The target is an S-adenosyl-L-methionine methyltransferase from Alphaproteobacteria.

Target sequence: MSRLDSFINRMVAQRACLNFIAAQVHGPTLTEPVLELGLGNGRTYDHLRELFPNAPIFVFDRAMRANPKSAPPEDMMILGDVRDTLPAIRPRLGAGARLVHSDIGDGSRDTTEPLIRALEQALPPLLADGAYIVADQKMSVPNWHALPLPEGIAEGRYYIWQYRA

Starting minibinder: SAVFLSRPELVDVMVEIARERRRGGLSDAEVRRMFDELIARVRRQGGSDAELDLIRRFERAVLAGDPDAREEAADEFEALS

Every structure and binding outcome here is a computed prediction, not a measurement.

Problem: Which way does p.Val15Ala, in the binder's first helix, shift predicted affinity?

Solution: Upward, and this design becomes the current lead. Valine rests against target Asn41 and Arg43, while alanine touches only Arg43. The smaller side chain may let the helix settle more comfortably.

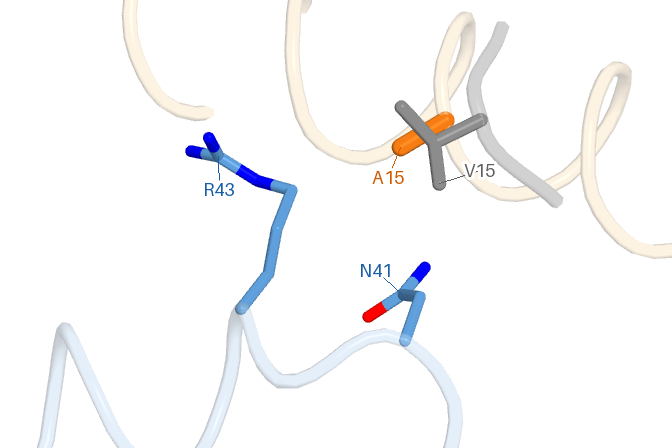
The p.Val15Ala replacement beside target Asn41 and Arg43, with the old side chain gray, the new one orange and target residues blue. These views use one predicted model apiece and draw its polar contacts as dashes; only those that persist from model to model count as bonds in the text.

Problem: If p.Glu9Phe were made in the current lead's first helix, would predicted binding suffer?

Solution: Yes, so it is set aside. Glutamate only grazes target Val12 and Arg15, whereas phenylalanine lies against Ile8, Met11 and Val12. Binder Leu5 loses touch with Ile8, but the contacts give no clear reason why a ring on this greasy patch fares worse.

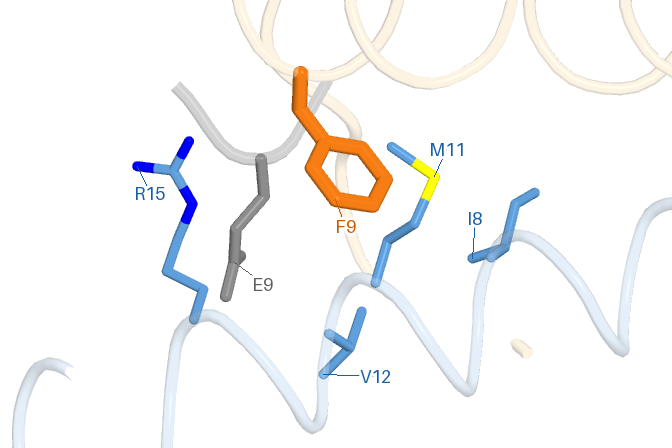
The p.Glu9Phe replacement with target Ile8, Met11, Val12 and Arg15.

Problem: Could p.Arg41Tyr, in the second helix, boost affinity?

Solution: No, predicted binding falls sharply. Arginine both leans on target Ile8 and forms a salt bridge with Asp5. Tyrosine keeps the Ile8 contact but has no positive charge, which probably explains the loss.

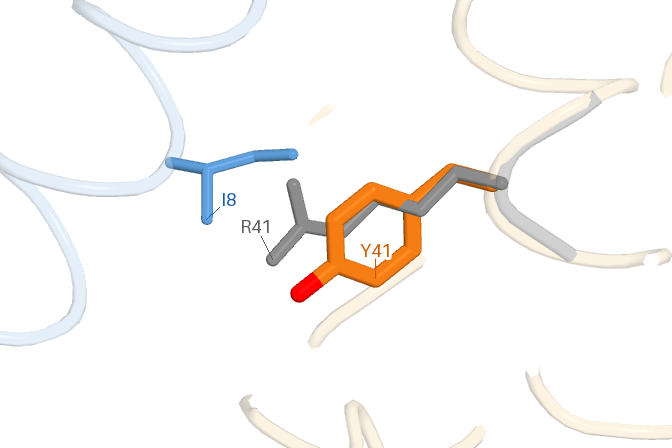
The p.Arg41Tyr replacement near target Ile8, with the old binder overlaid on the new pose.

Problem: Is the binder expected to be worse than the current lead after p.Glu37Ile, also in the second helix?

Solution: Yes, far worse. Glutamate hydrogen-bonds to target Ser2 and lies against Leu4. Isoleucine cannot make that bond, and the variant has no reliable modelled placement on the target.

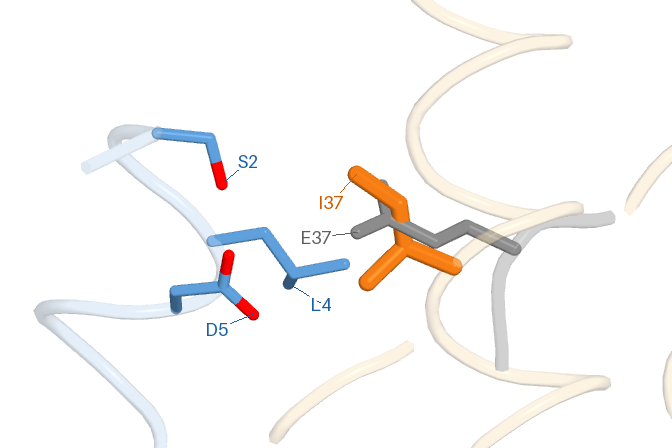
The p.Glu37Ile replacement with target Ser2, Leu4 and Asp5.

Problem: Would p.Arg41Met disrupt predicted binding?

Solution: Yes, severely. Methionine is flexible like arginine and still reaches target Ile8, but the Asp5 salt bridge disappears, along with some packing elsewhere. Two differently shaped neutral residues now point to the importance of the charge.

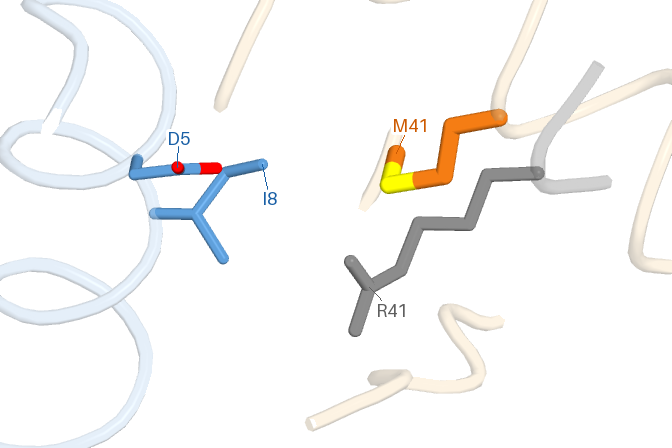
The p.Arg41Met replacement with target Asp5 and Ile8.

Problem: In which direction does p.Glu37Asn move predicted affinity?

Solution: Steeply downward, with no dependable pose. Asparagine can hydrogen-bond, but it is neutral and shorter than glutamate, so it may not reach target Ser2 while covering Leu4. Polarity alone seems insufficient.

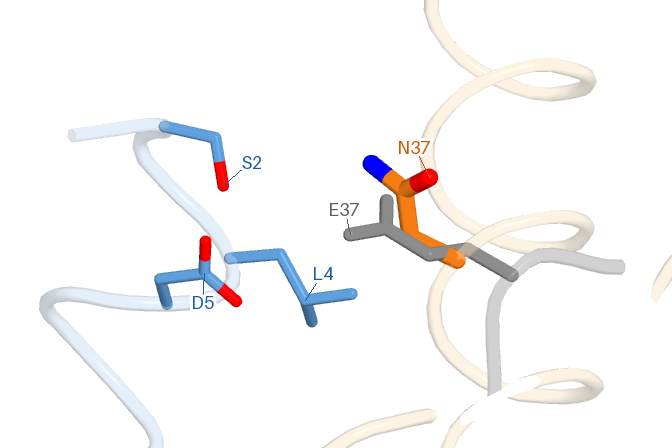
The p.Glu37Asn replacement with target Ser2, Leu4 and Asp5.

Problem: If the second helix carried p.Leu38Tyr, would binding suffer?

Solution: Yes, the predicted loss is large. Leucine makes a nonpolar contact with target Leu4, while the tyrosine variant cannot be placed with confidence. Its larger ring may not fit between the helices.

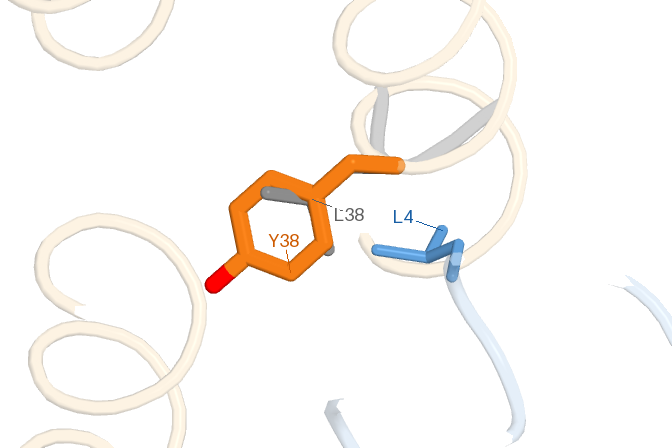
The p.Leu38Tyr replacement near target Leu4, with the variant overlaid on the earlier design's pose.

Problem: Could p.Leu5Tyr, in the loop before the first helix, strengthen binding?

Solution: No, it likely weakens it. Both side chains touch target Ile8, but with tyrosine present, binder Arg41 no longer does. The ring may crowd a spot that the two residues share.

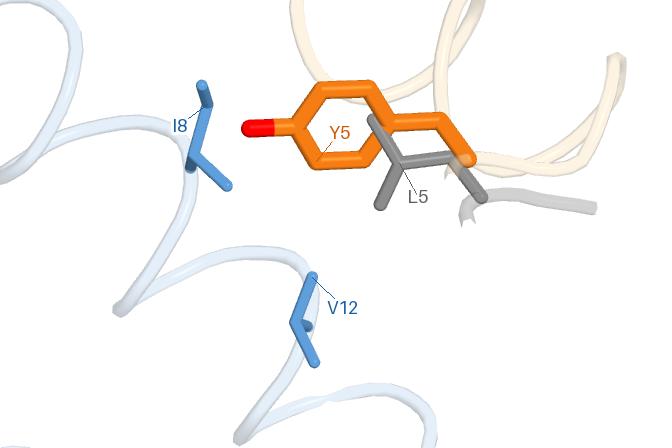
The p.Leu5Tyr replacement with target Ile8 and Val12.

Problem: Does p.Val11Leu, in the first helix, make a worse binder than the current lead?

Solution: No, it is predicted to bind better and becomes the current lead, retaining Ala15. Valine rests on target Arg43, leucine hardly reaches it, and binder Glu78 loses its salt bridge to that arginine. The contacts do not explain the gain, though leucine's greater preference for helices might contribute.

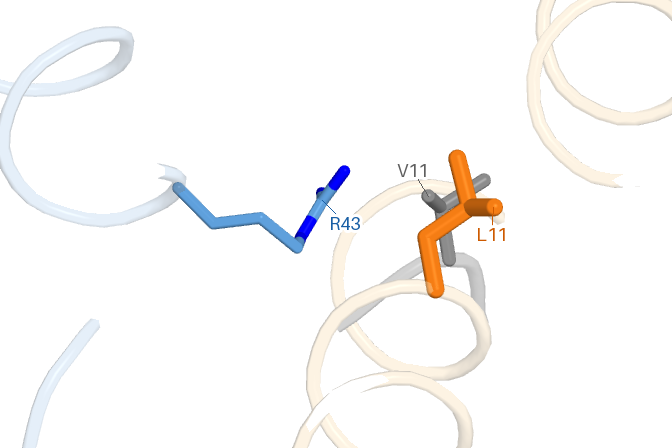
The p.Val11Leu replacement beside target Arg43.

Problem: Would p.Glu37Leu disrupt binding?

Solution: Yes, predicted binding drops heavily and the pose becomes uncertain. Leucine suits a helix and could in principle cover target Leu4, but it offers Ser2 no hydrogen bond.

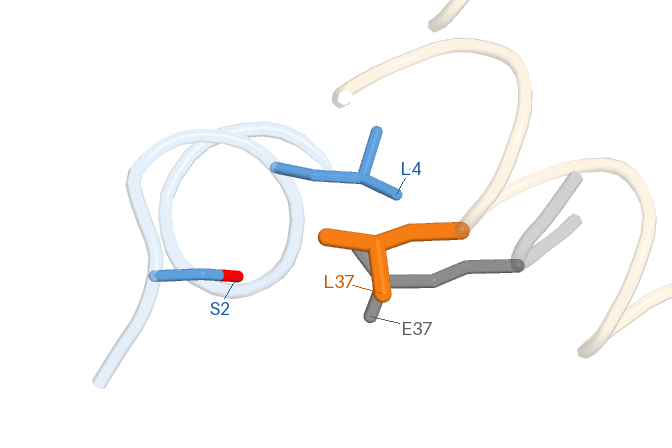
The p.Glu37Leu replacement with target Ser2 and Leu4.

Problem: Which way does p.Asp12Trp, in the first helix, shift affinity?

Solution: Neither way appreciably in the prediction, so the current lead stays. Aspartate touches target Met11 and forms salt bridges with Arg15 and Arg43. Tryptophan gives up both bridges but lies against Met11 and Arg43, hydrogen-bonds to Thr44, and bonds to Asn41 through a backbone interaction. These contacts, with the restored bridge from binder Glu78 to Arg43, may offset the loss.

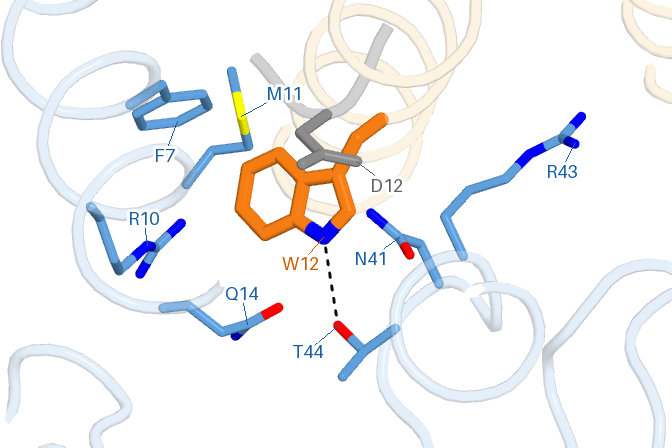
The p.Asp12Trp replacement with target residues including Met11, Asn41, Arg43 and Thr44.

Problem: If p.Asp12Glu were made instead, would predicted binding suffer?

Solution: Yes, greatly, despite the conserved charge. Glutamate keeps the bridge to target Arg15 and the Met11 contact, and gains a hydrogen bond to Thr44, but merely rests against Arg43. Binder Val13 also loses Met11. The extra carbon may spoil the charge pairing without supplying tryptophan's broad surface.

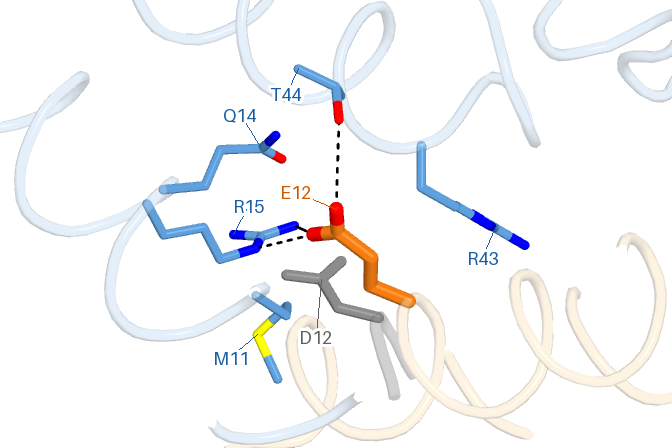
The p.Asp12Glu replacement with target Met11, Gln14, Arg15, Arg43 and Thr44.

Problem: Could p.Glu37Thr raise affinity?

Solution: No, it is expected to lower it greatly, and no trustworthy pose emerges. Threonine's hydroxyl sits close to the backbone, perhaps too far from target Ser2. Every residue tried here lacks glutamate's reach and charge, so either could matter.

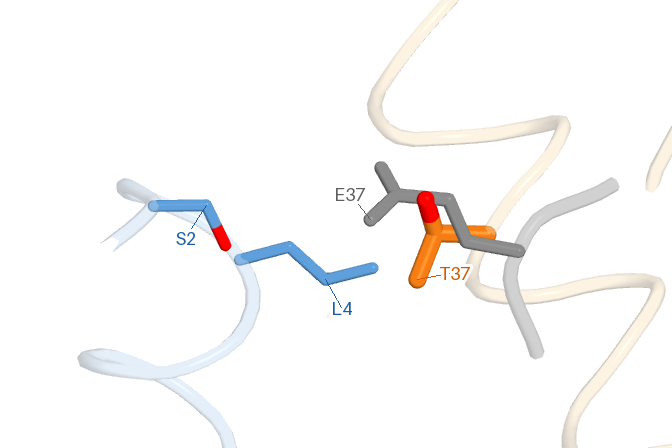
The p.Glu37Thr replacement with target Ser2 and Leu4.

Problem: Is the binder worse than the current lead after p.Val13Phe, in the first helix?

Solution: Yes, much worse by prediction. Valine nestles against target Ile8 and Met11, whereas the phenylalanine variant has no convincing placement. This nonpolar site probably lacks room for a ring.

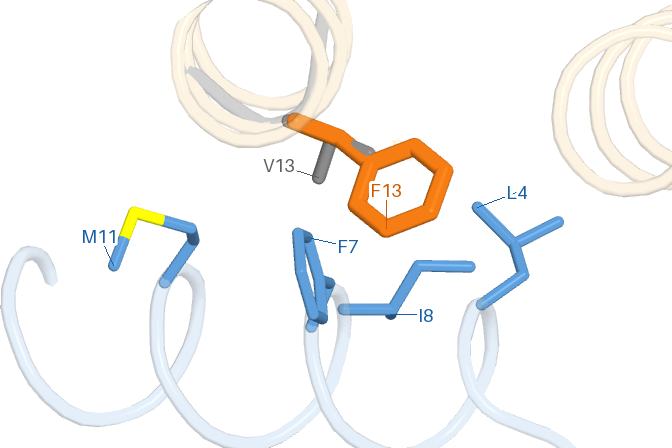
The p.Val13Phe replacement with target Leu4, Phe7, Ile8 and Met11, overlaid on the earlier design's pose.

Problem: Would p.Asp12Thr disrupt predicted binding?

Solution: Yes, it weakens it. Threonine touches target Met11 and Arg43 but forms neither salt bridge, and seems too small to compensate as tryptophan may. Why it suffers less than glutamate is unclear from the contacts.

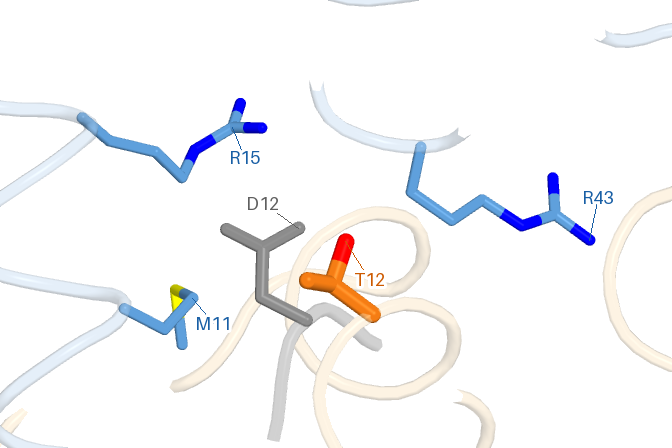
The p.Asp12Thr replacement with target Met11, Arg15 and Arg43.

Problem: In which direction does p.Arg19Phe, in the first helix, move predicted affinity?

Solution: Upward, and it joins Leu11 and Ala15 in the current lead. Arginine touches only target Gly40, while phenylalanine spreads across Gly40, Asn41 and Arg65, and binder Glu16 gains a hydrogen bond to Asn41. A flat, neutral ring plausibly suits these loops better than another positive charge in an arginine-rich area. The gain comes despite losing the salt bridge from binder Glu20 to target Arg3 and the backbone hydrogen bond from binder Pro8 to target Arg43.

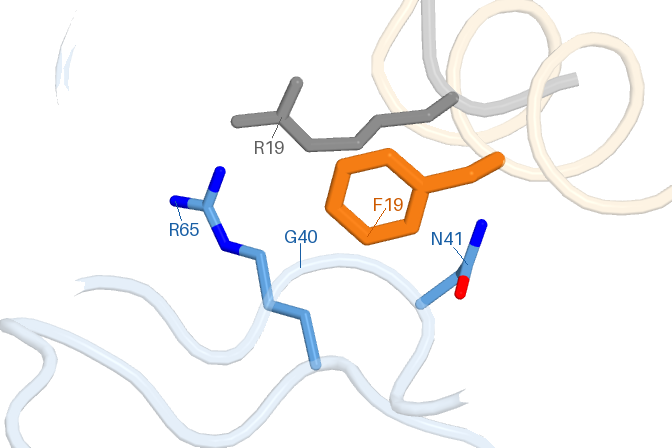
The p.Arg19Phe replacement with target Gly40, Asn41 and Arg65.

Problem: If p.Glu9Phe were made in this current lead, would binding suffer?

Solution: Yes, predicted binding declines again, and Glu9 stays. Glutamate touches target Val12, while the ring also covers Ile8, Met11 and Arg15. Binder Asp12 loses its Met11 contact and its Arg43 salt bridge, although Glu16 picks up a bridge to Arg43. In both backgrounds, the ring may unsettle its neighbours or remove a useful negative charge near Arg15.

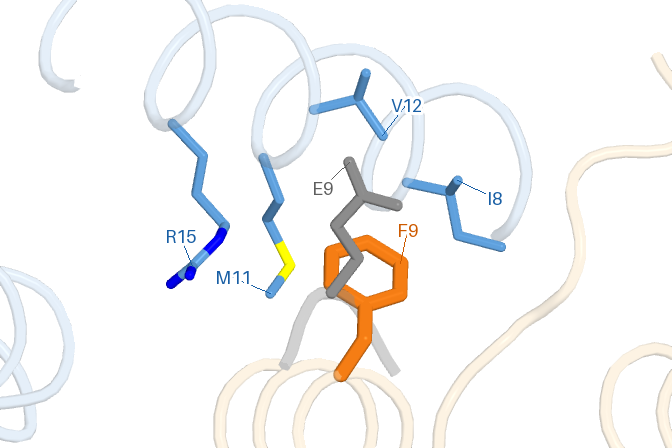
The p.Glu9Phe replacement in the Phe19 background, with target Ile8, Met11, Val12 and Arg15.

The best design overall carries p.Val11Leu, p.Val15Ala and p.Arg19Phe. It is predicted to bind far better than the starting design, with a confidently modelled interface.

Final sequence: SAVFLSRPELLDVMAEIAFERRRGGLSDAEVRRMFDELIARVRRQGGSDAELDLIRRFERAVLAGDPDAREEAADEFEALS

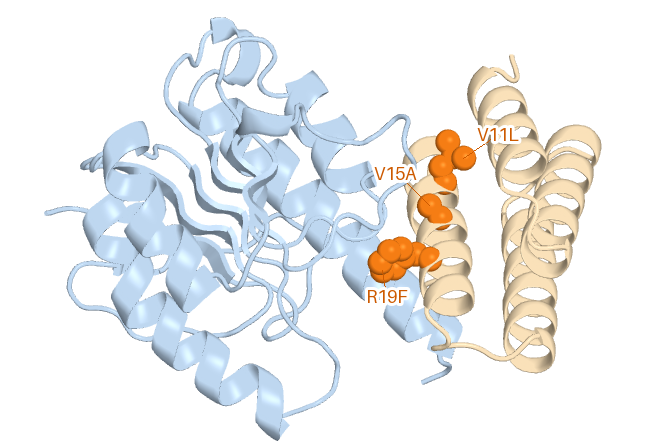
The final complex, with the target pale blue, the binder pale orange and side chains that differ from the start as orange spheres.

The predictions favor covering the target's helical strip of Leu4, Phe7, Ile8 and Met11 with aliphatic side chains: binder Leu5, Val13, Ile17, Met34 and Leu38. Aromatic rings are best avoided at binder positions 5, 13 and 38, and at 9, even where they add contacts.

Around that strip, the predictions favor precisely placed polar partners. Binder Glu37 reaches target Ser2, and binder Arg41 pairs with target Asp5; every replacement tried at either position is very costly. Binder Asp12 bridges target Arg15 and Arg43, where tryptophan roughly matches it but threonine and especially glutamate fall short. Along the rest of the first helix, the preferred residues are leucine at 11, a small alanine at 15, and phenylalanine at 19 to lie across target Gly40, Asn41 and Arg65.